# Designing a nanobody against Immunity protein 35

A surface that mixes charged and nonpolar groups poses a chemical problem: a binder must cover the greasy parts while replacing the water it strips from the charges. The site on Immunity protein 35, from an actinomycete polymorphic toxin system, is such a surface, formed from helix, strand and loops. All structures and binding effects here were computed, not measured, and may be mistaken.

Target sequence (possibly a single domain): MSGASPSPAQQRLIDVGVAYWRRMVSEEAPLGVELLPDDDAVVVSHAVRGGGRIYVAADESVLFAGSGAPPHEAIEVFRSGRRTPPEQFRPRDGRR

Starting nanobody: EVQLVESGGGLVQAGGSLRLSCVASGITIGDHVIAWYRQPPGNERDWVATILDSITLYADSVKGRFTVSRDNAKNTLYLQMNSLEPEDTATYYCWDWDSLIWGQGTLVTVSS

Predicted complex (target, then binder):
Amino acid sequence: MSGASPSPAQQRLIDVGVAYWRRMVSEEAPLGVELLPDDDAVVVSHAVRGGGRIYVAADESVLFAGSGAPPHEAIEVFRSGRRTPPEQFRPRDGRR
Amino acid sequence: EVQLVESGGGLVQAGGSLRLSCVASGITIGDHVIAWYRQPPGNERDWVATILDSITLYADSVKGRFTVSRDNAKNTLYLQMNSLEPEDTATYYCWDWDSLIWGQGTLVTVSS
Repeated sequence: MSGASPSPAQQRLIDVGVAYWRRMVSEEAPLGVELLPDDDAVVVSHAVRGGGRIYVAADESVLFAGSGAPPHEAIEVFRSGRRTPPEQFRPRDGRR
Repeated sequence: EVQLVESGGGLVQAGGSLRLSCVASGITIGDHVIAWYRQPPGNERDWVATILDSITLYADSVKGRFTVSRDNAKNTLYLQMNSLEPEDTATYYCWDWDSLIWGQGTLVTVSS
């Protein structure tokens, strides 16, 4: 069972990522969660075309990676300290 | 204002080479994380390569054939594409992770 229940700290980060997704997608949209314990982070994903992944850092800052950015690129950008400004998280037009 | 302008696209035969340029303005390119993406006809945008401080990352499909580099004096990112295949046909874009800006793209067509 790789998915032991998230710790309270991990759950806070999951909740942050979910909240950012809900600014962009309906409450019914399914979201996936991945824990990144080696990075003190979590990933919340919307696995559809035009979706993506939101990486949530321990300080609750986030990086959005669109579906075209593979996980191995996105994790390195996240580790470099790049973050997405919170105001970018709103309903997306022209999604691909 | 931040702008990224790609150039160097064109028609090339399979096995050939092409060098793309991405000229930045409004930023210092060496301070940003810049990536190359491409959009094949009728498909979604795919990642190609990203230059970070001391490392460069490549998609498996282009490793060994494509090389990213930058010239900070010219504020320009390059993509050297060798051993081109028809599957490399796409519009190639620069993406700046820091400013969240795409370039307008440059079309590469590889004919067999």

Numbering is sequential along each chain, not by an antibody scheme. All mutations were in the nanobody, and each mutant was compared with the template, the best design up to that point.

## 1. D31T and A35F

With D to T at position 31 and A to F at position 35, computed binding fell sharply. No reliable pose emerged, so the new contacts were unknown. In CDR1, D31 had formed a backbone hydrogen bond to target R82, while A35 just grazed target E73. A phenyl ring may have crowded that spot.

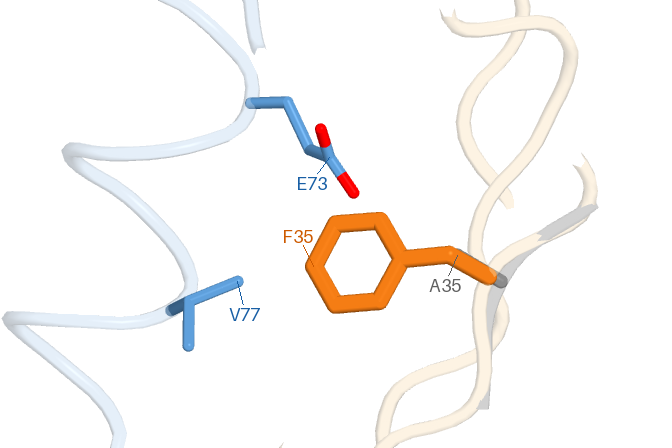
A35F overlaid on the template pose near target E73 and V77, with the old side chain gray, the new one orange and target residues blue. Dashes in these pictures mark polar contacts in a single prediction; some don't hold up in repeat predictions, and the text doesn't count them.

## 2. V33R and L52F

V to R at position 33 and L to F at position 52 were strongly disfavored by the calculation, leaving the pose uncertain. V33 had rested against target R82, where another arginine could be repelled. L52, in CDR2, had covered target E76 and S80, perhaps with little room for a ring.

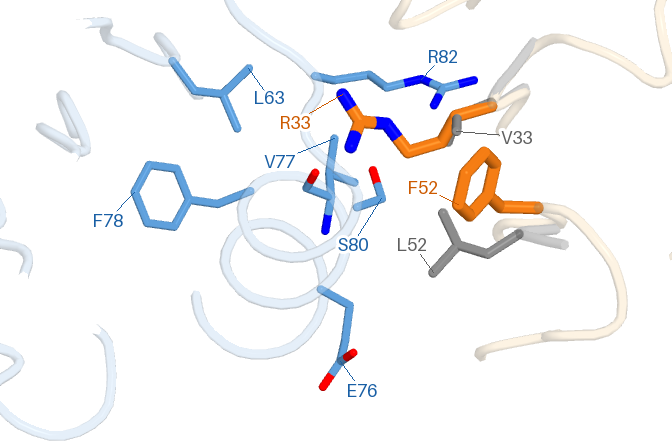
V33R and L52F overlaid on the template pose near target E76, V77, S80 and R82.

## 3. Y58F and W97F

The mutant with Y to F at position 58 and W to F at position 97 ranked far worse and had no dependable pose. Y58 had only brushed target H72, but W97 in CDR3 had spanned target L63, A65, A69, E73 and V77 and hydrogen-bonded to E73. Phenylalanine is smaller and lacks the indole NH, making it the likelier culprit.

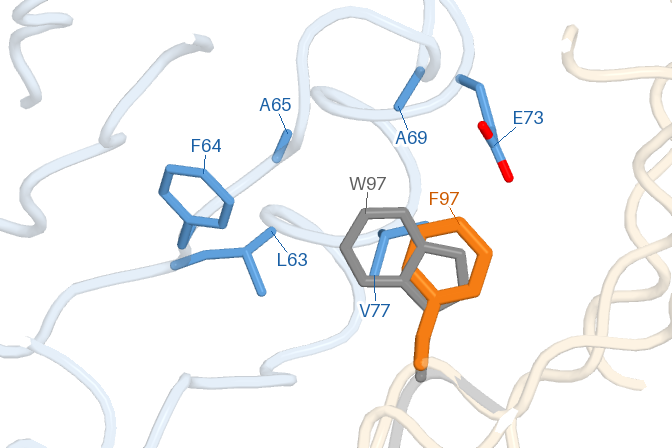
W97F overlaid on the template pose among target L63, A65, A69, E73 and V77.

## 4. Y58Q and D98K

Y to Q at position 58 and D to K at position 98 made the modelled interaction much weaker. Placement became unreliable. Y58 had been peripheral, whereas D98 had formed a salt bridge with target R82, so lysine probably turned attraction into repulsion.

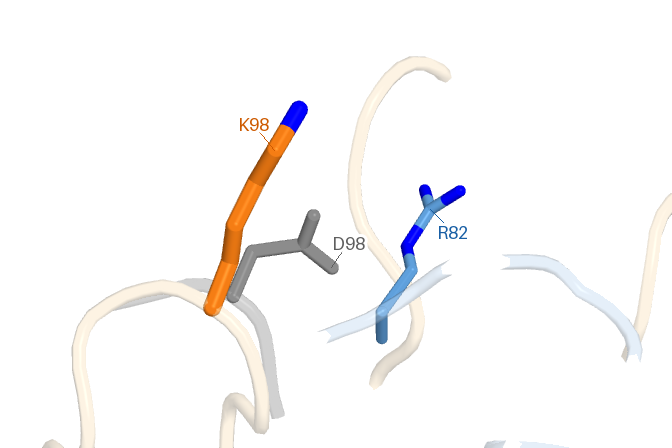
D98K overlaid on the template pose beside target R82.

## 5. T50Q and L100R

After T to Q at position 50 and L to R at position 100, the modelled interface deteriorated badly, with no clear pose. T50 had hydrogen-bonded to target E73, and glutamine may have been too long to do so. Arginine also replaced the nonpolar surface that L100 had set against target Q88.

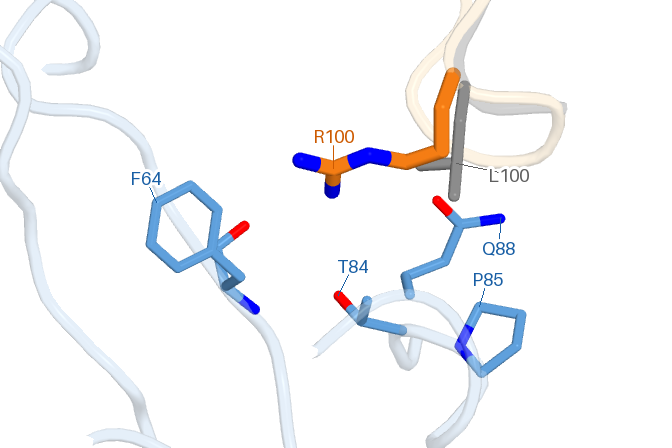
L100R overlaid on the template pose near target F64, T84, P85 and Q88.

## 6. T50E and Y58I

Computed binding dropped steeply with T to E at position 50 and Y to I at position 58. The pose was unresolved. Glutamate put a negative charge where the T50 hydroxyl had met target E73, plausibly a greater cost than losing the faint contact between Y58 and target H72.

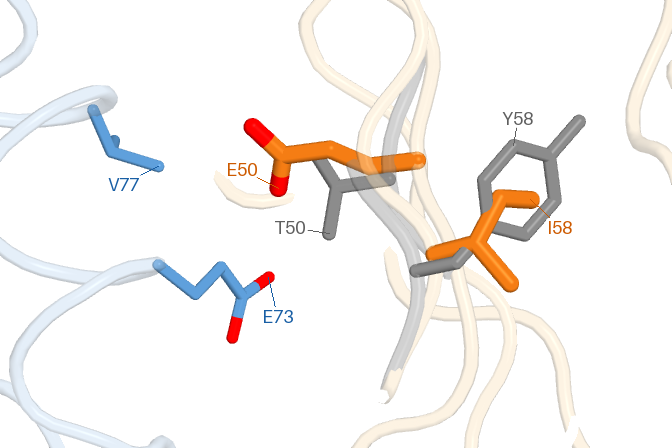
T50E and Y58I overlaid on the template pose, with target E73 and V77.

## 7. L57S and D98E

L to S at position 57 with D to E at position 98 ranked worse and could not be placed reliably. Serine offered less surface than L57 had laid over target E73 and E76. Glutamate kept the charge that paired with target R82, but its extra carbon may have misaligned the salt bridge.

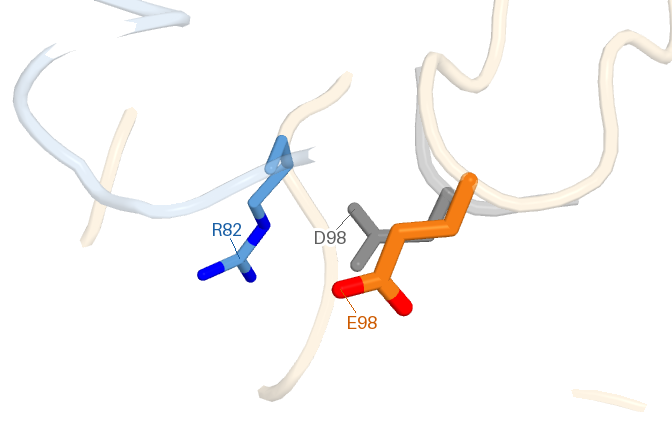
D98E overlaid on the template pose beside target R82.

## 8. V33P and L100A

The calculation heavily disfavored V to P at position 33 with L to A at position 100, and settled on no pose. Proline may have distorted the backbone where V33 had met target R82, while alanine was probably too short to reach target Q88 as L100 had.

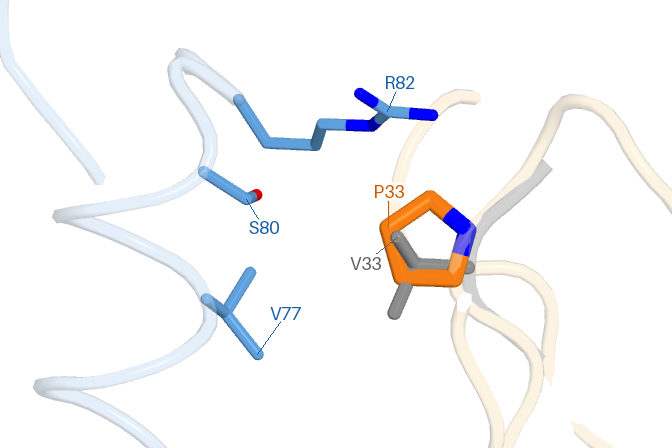
V33P overlaid on the template pose near target V77, S80 and R82.

## 9. Y58F and D98S

With Y to F at position 58 and D to S at position 98, the modelled interaction got weaker. The pose remained doubtful. Uncharged serine could not keep the salt bridge to target R82, although a cost from losing the hydroxyl of Y58, near target H72, could not be excluded.

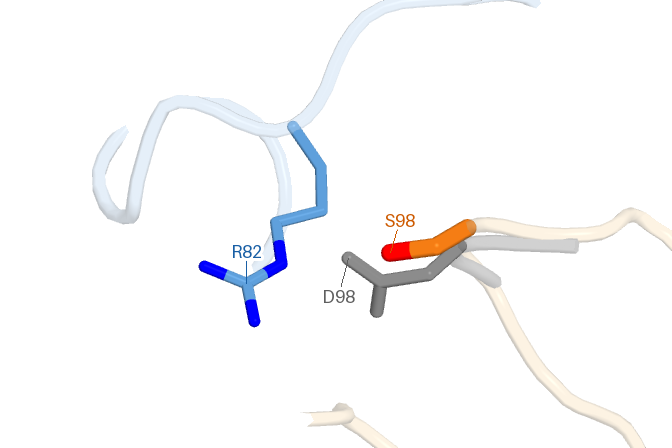
D98S overlaid on the template pose beside target R82.

## 10. I55T and L100Y

I to T at position 55 and L to Y at position 100 raised computed binding, and this mutant became the template. L100 had reached only target Q88; Y100 also lay against target F64 and T84. T55 gave up a marginal contact with target E76, which L52 also left. The broader reach of the ring was the likely gain, though it was not tested alone.

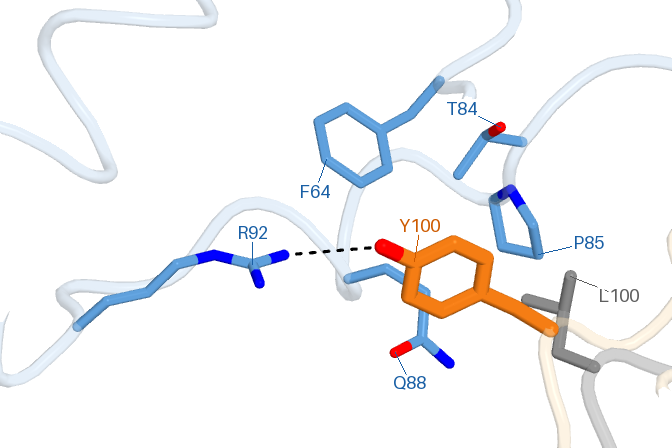
L100Y among target F64, T84, P85, Q88 and R92.

## 11. D31G and I34L

The modelled interface improved with D to G at position 31 and I to L at position 34, and both were carried forward. D31 had by then only skimmed target R82, whereas G31 made a backbone hydrogen bond to it, perhaps because the loop could adjust. Neither I34 nor L34 steadily touched the target, and Y100 lost its packing against target F64.

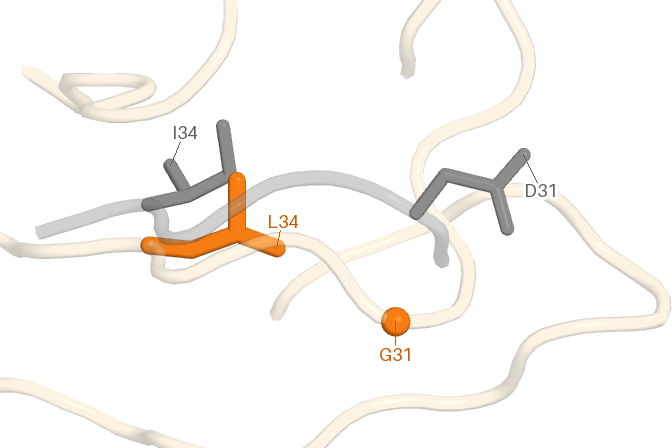
D31G and I34L, with no target residue close enough to draw.

## 12. L52M and L57Q

L to M at position 52 and L to Q at position 57 ranked much worse. Both leucines had leaned on target E76. M52 kept that contact and added target V77 and S80, but Q57 only grazed target H72, E73 and E76, and W97 lost its packing against E73. The added reach apparently could not offset the looser fit elsewhere.

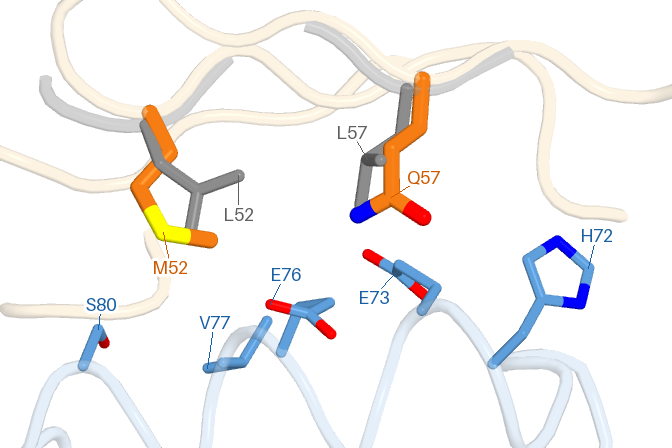
L52M and L57Q beside target H72, E73, E76, V77 and S80.

## 13. V33I and Y100W

Computed binding went far down with V to I at position 33 and Y to W at position 100. The pose shifted, and I33 met target V77 in place of R82. In the template, Y100 had hydrogen-bonded to target T84 and the backbone of F64, and lain against T84, P85 and Q88. W100 merely rested on F64, suggesting that a larger ring could not substitute for the phenol.

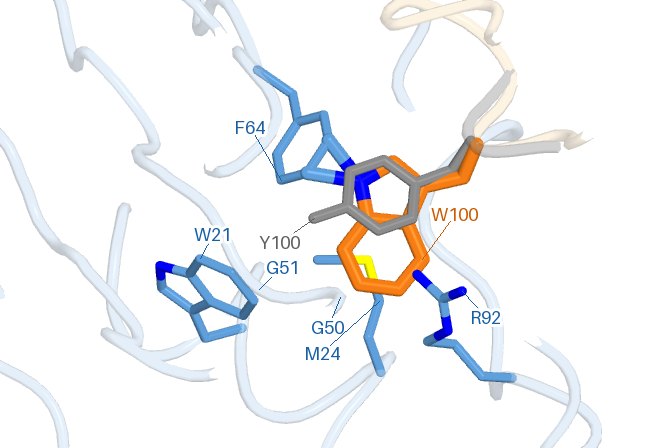
Y100W, with the old binder overlaid on the new pose, near target W21, M24, F64 and R92.

## 14. G31A and S99T

G to A at position 31 and S to T at position 99 made the modelled interaction stronger, giving a new template. A31 kept the backbone hydrogen bond to target R82, and T99 lightly touched target Q88, where S99 had no steady contact. Framework E44 lost its packing and salt bridge with target R49. These contacts did not explain the gain.

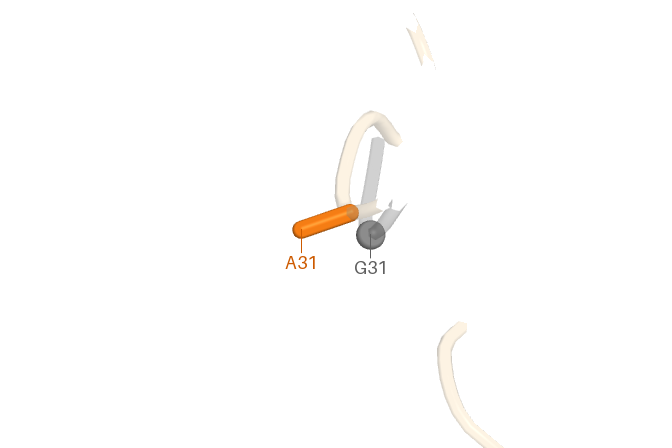
G31A, with no target residue close enough to draw.

## 15. L57I and Y100F

The calculation strongly disfavored L to I at position 57 with Y to F at position 100. I57 kept target E76 and added E73, and the E44 salt bridge to target R49 returned. F100 lay against target F64, T84 and Q88 but lost P85 and both hydrogen bonds. The missing hydroxyl was the most plausible cause.

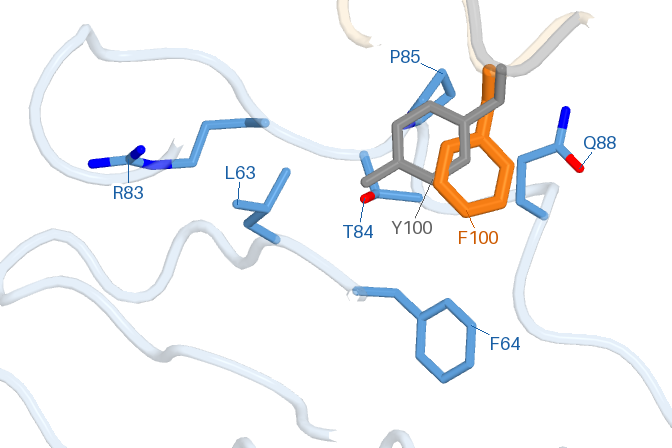
Y100F among target F64, T84, P85 and Q88.

## 16. T50R and W97Y

T to R at position 50 and W to Y at position 97 weakened the modelled interaction greatly, and no trustworthy pose remained. Both original residues had hydrogen-bonded to target E73. Despite its complementary charge, arginine may have been too long, while tyrosine probably covered less of the nonpolar patch.

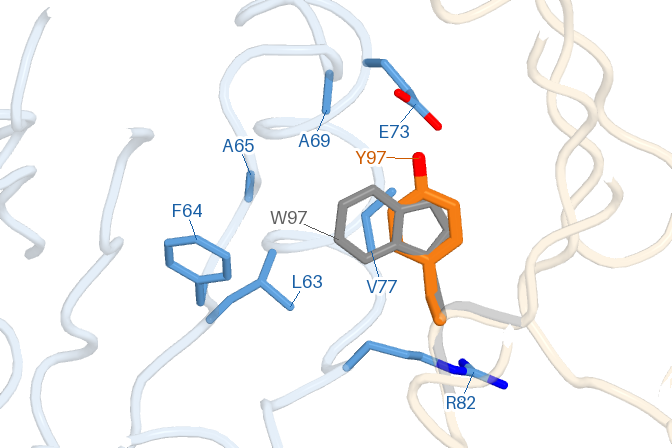
W97Y overlaid on the template pose among target L63, A65, A69, E73 and V77.

## 17. L57F and Y100R

With L to F at position 57 and Y to R at position 100, the mutant ranked far worse. Its pose was uncertain. Phenylalanine added bulk where L57 had met target E76, and flexible arginine was unlikely to reproduce the hydrogen bonds from Y100 to target F64 and T84.

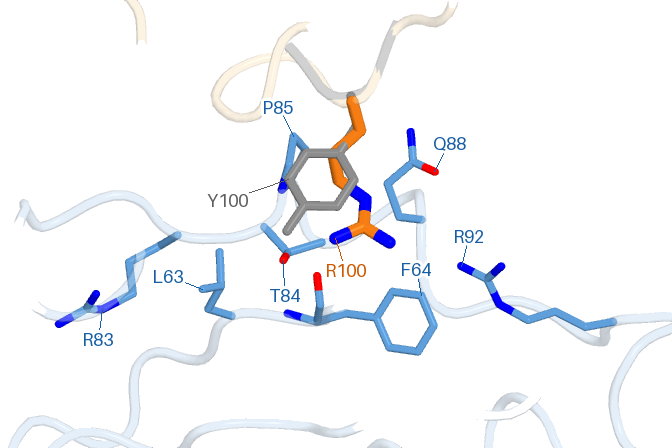
Y100R overlaid on the template pose near target F64, T84, P85 and Q88.

## 18. A31W and L57D

The modelled interface deteriorated severely after A to W at position 31 and L to D at position 57, with no convincing placement. Tryptophan may have disturbed the A31 backbone bond to target R82. Aspartate replaced a leucine touching target E76, inviting repulsion.

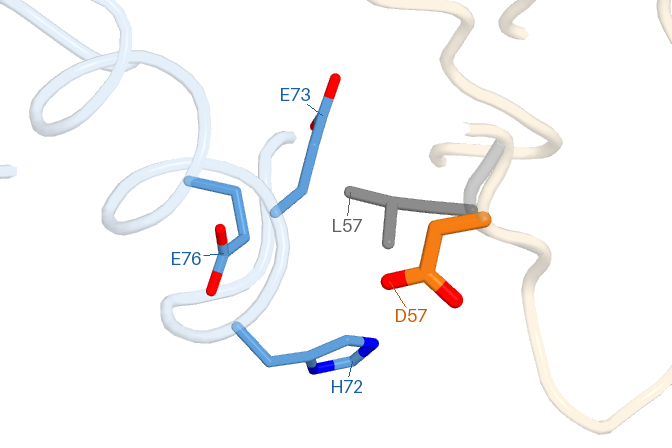
L57D overlaid on the template pose beside target H72, E73 and E76.

## 19. L57Q and D98N

L to Q at position 57 and D to N at position 98 sharply lowered computed binding and left the pose undetermined. Glutamine probably covered target E76 less well than leucine. Asparagine kept aspartate's shape but lacked the charge to pair with target R82.

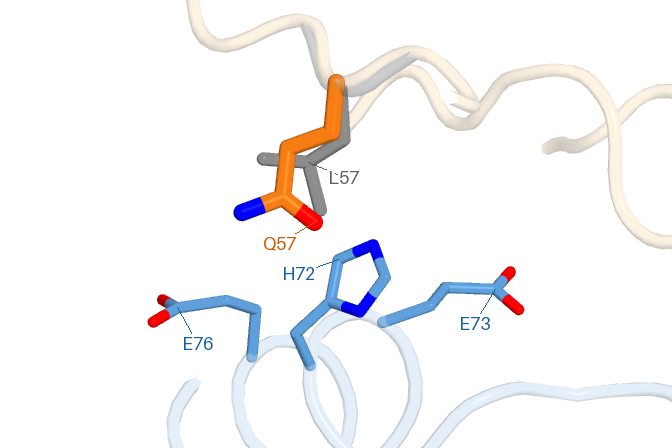
L57Q overlaid on the template pose beside target H72, E73 and E76.

## The resulting design

Mutant 14 was the best overall. It ranked far better than the start and had a confidently predicted interface, carrying A31, L34, T55, T99 and Y100.

Final nanobody: EVQLVESGGGLVQAGGSLRLSCVASGITIGAHVLAWYRQPPGNERDWVATILDSTTLYADSVKGRFTVSRDNAKNTLYLQMNSLEPEDTATYYCWDWDTYIWGQGTLVTVSS

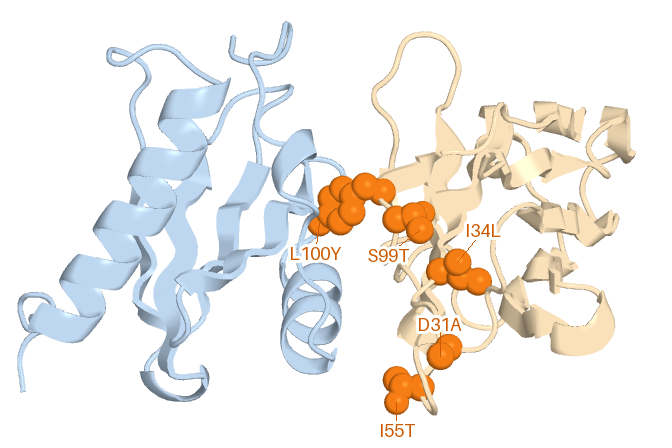
The final complex, with the target pale blue, the binder pale orange and side chains that differ from the start as orange spheres.

## What the target wants

Mutations always came in pairs, so single-position preferences were inferred. The predictions favored hydrogen-bond donors around target E73: nanobody T50 and W97, plus the unvaried framework residues Y37 and W47. W97 also covered the nonpolar patch of target L63, A65, A69 and V77.

At target R82, they favored a short acid at position 98, valine at 33 and a small residue at 31 bonding through its backbone. Leucines at 52 and 57 suited target E76. Position 100 did best with tyrosine, offering a ring for target T84, P85 and Q88 and a hydroxyl for T84 and the F64 backbone. The salt bridge to target R49 appeared dispensable.

The calculations argued against like charges facing target E73, E76 or R82, extra bulk at positions 33, 35 and 50, smaller rings at 97, and replacing D98 or Y100 even with close chemical relatives.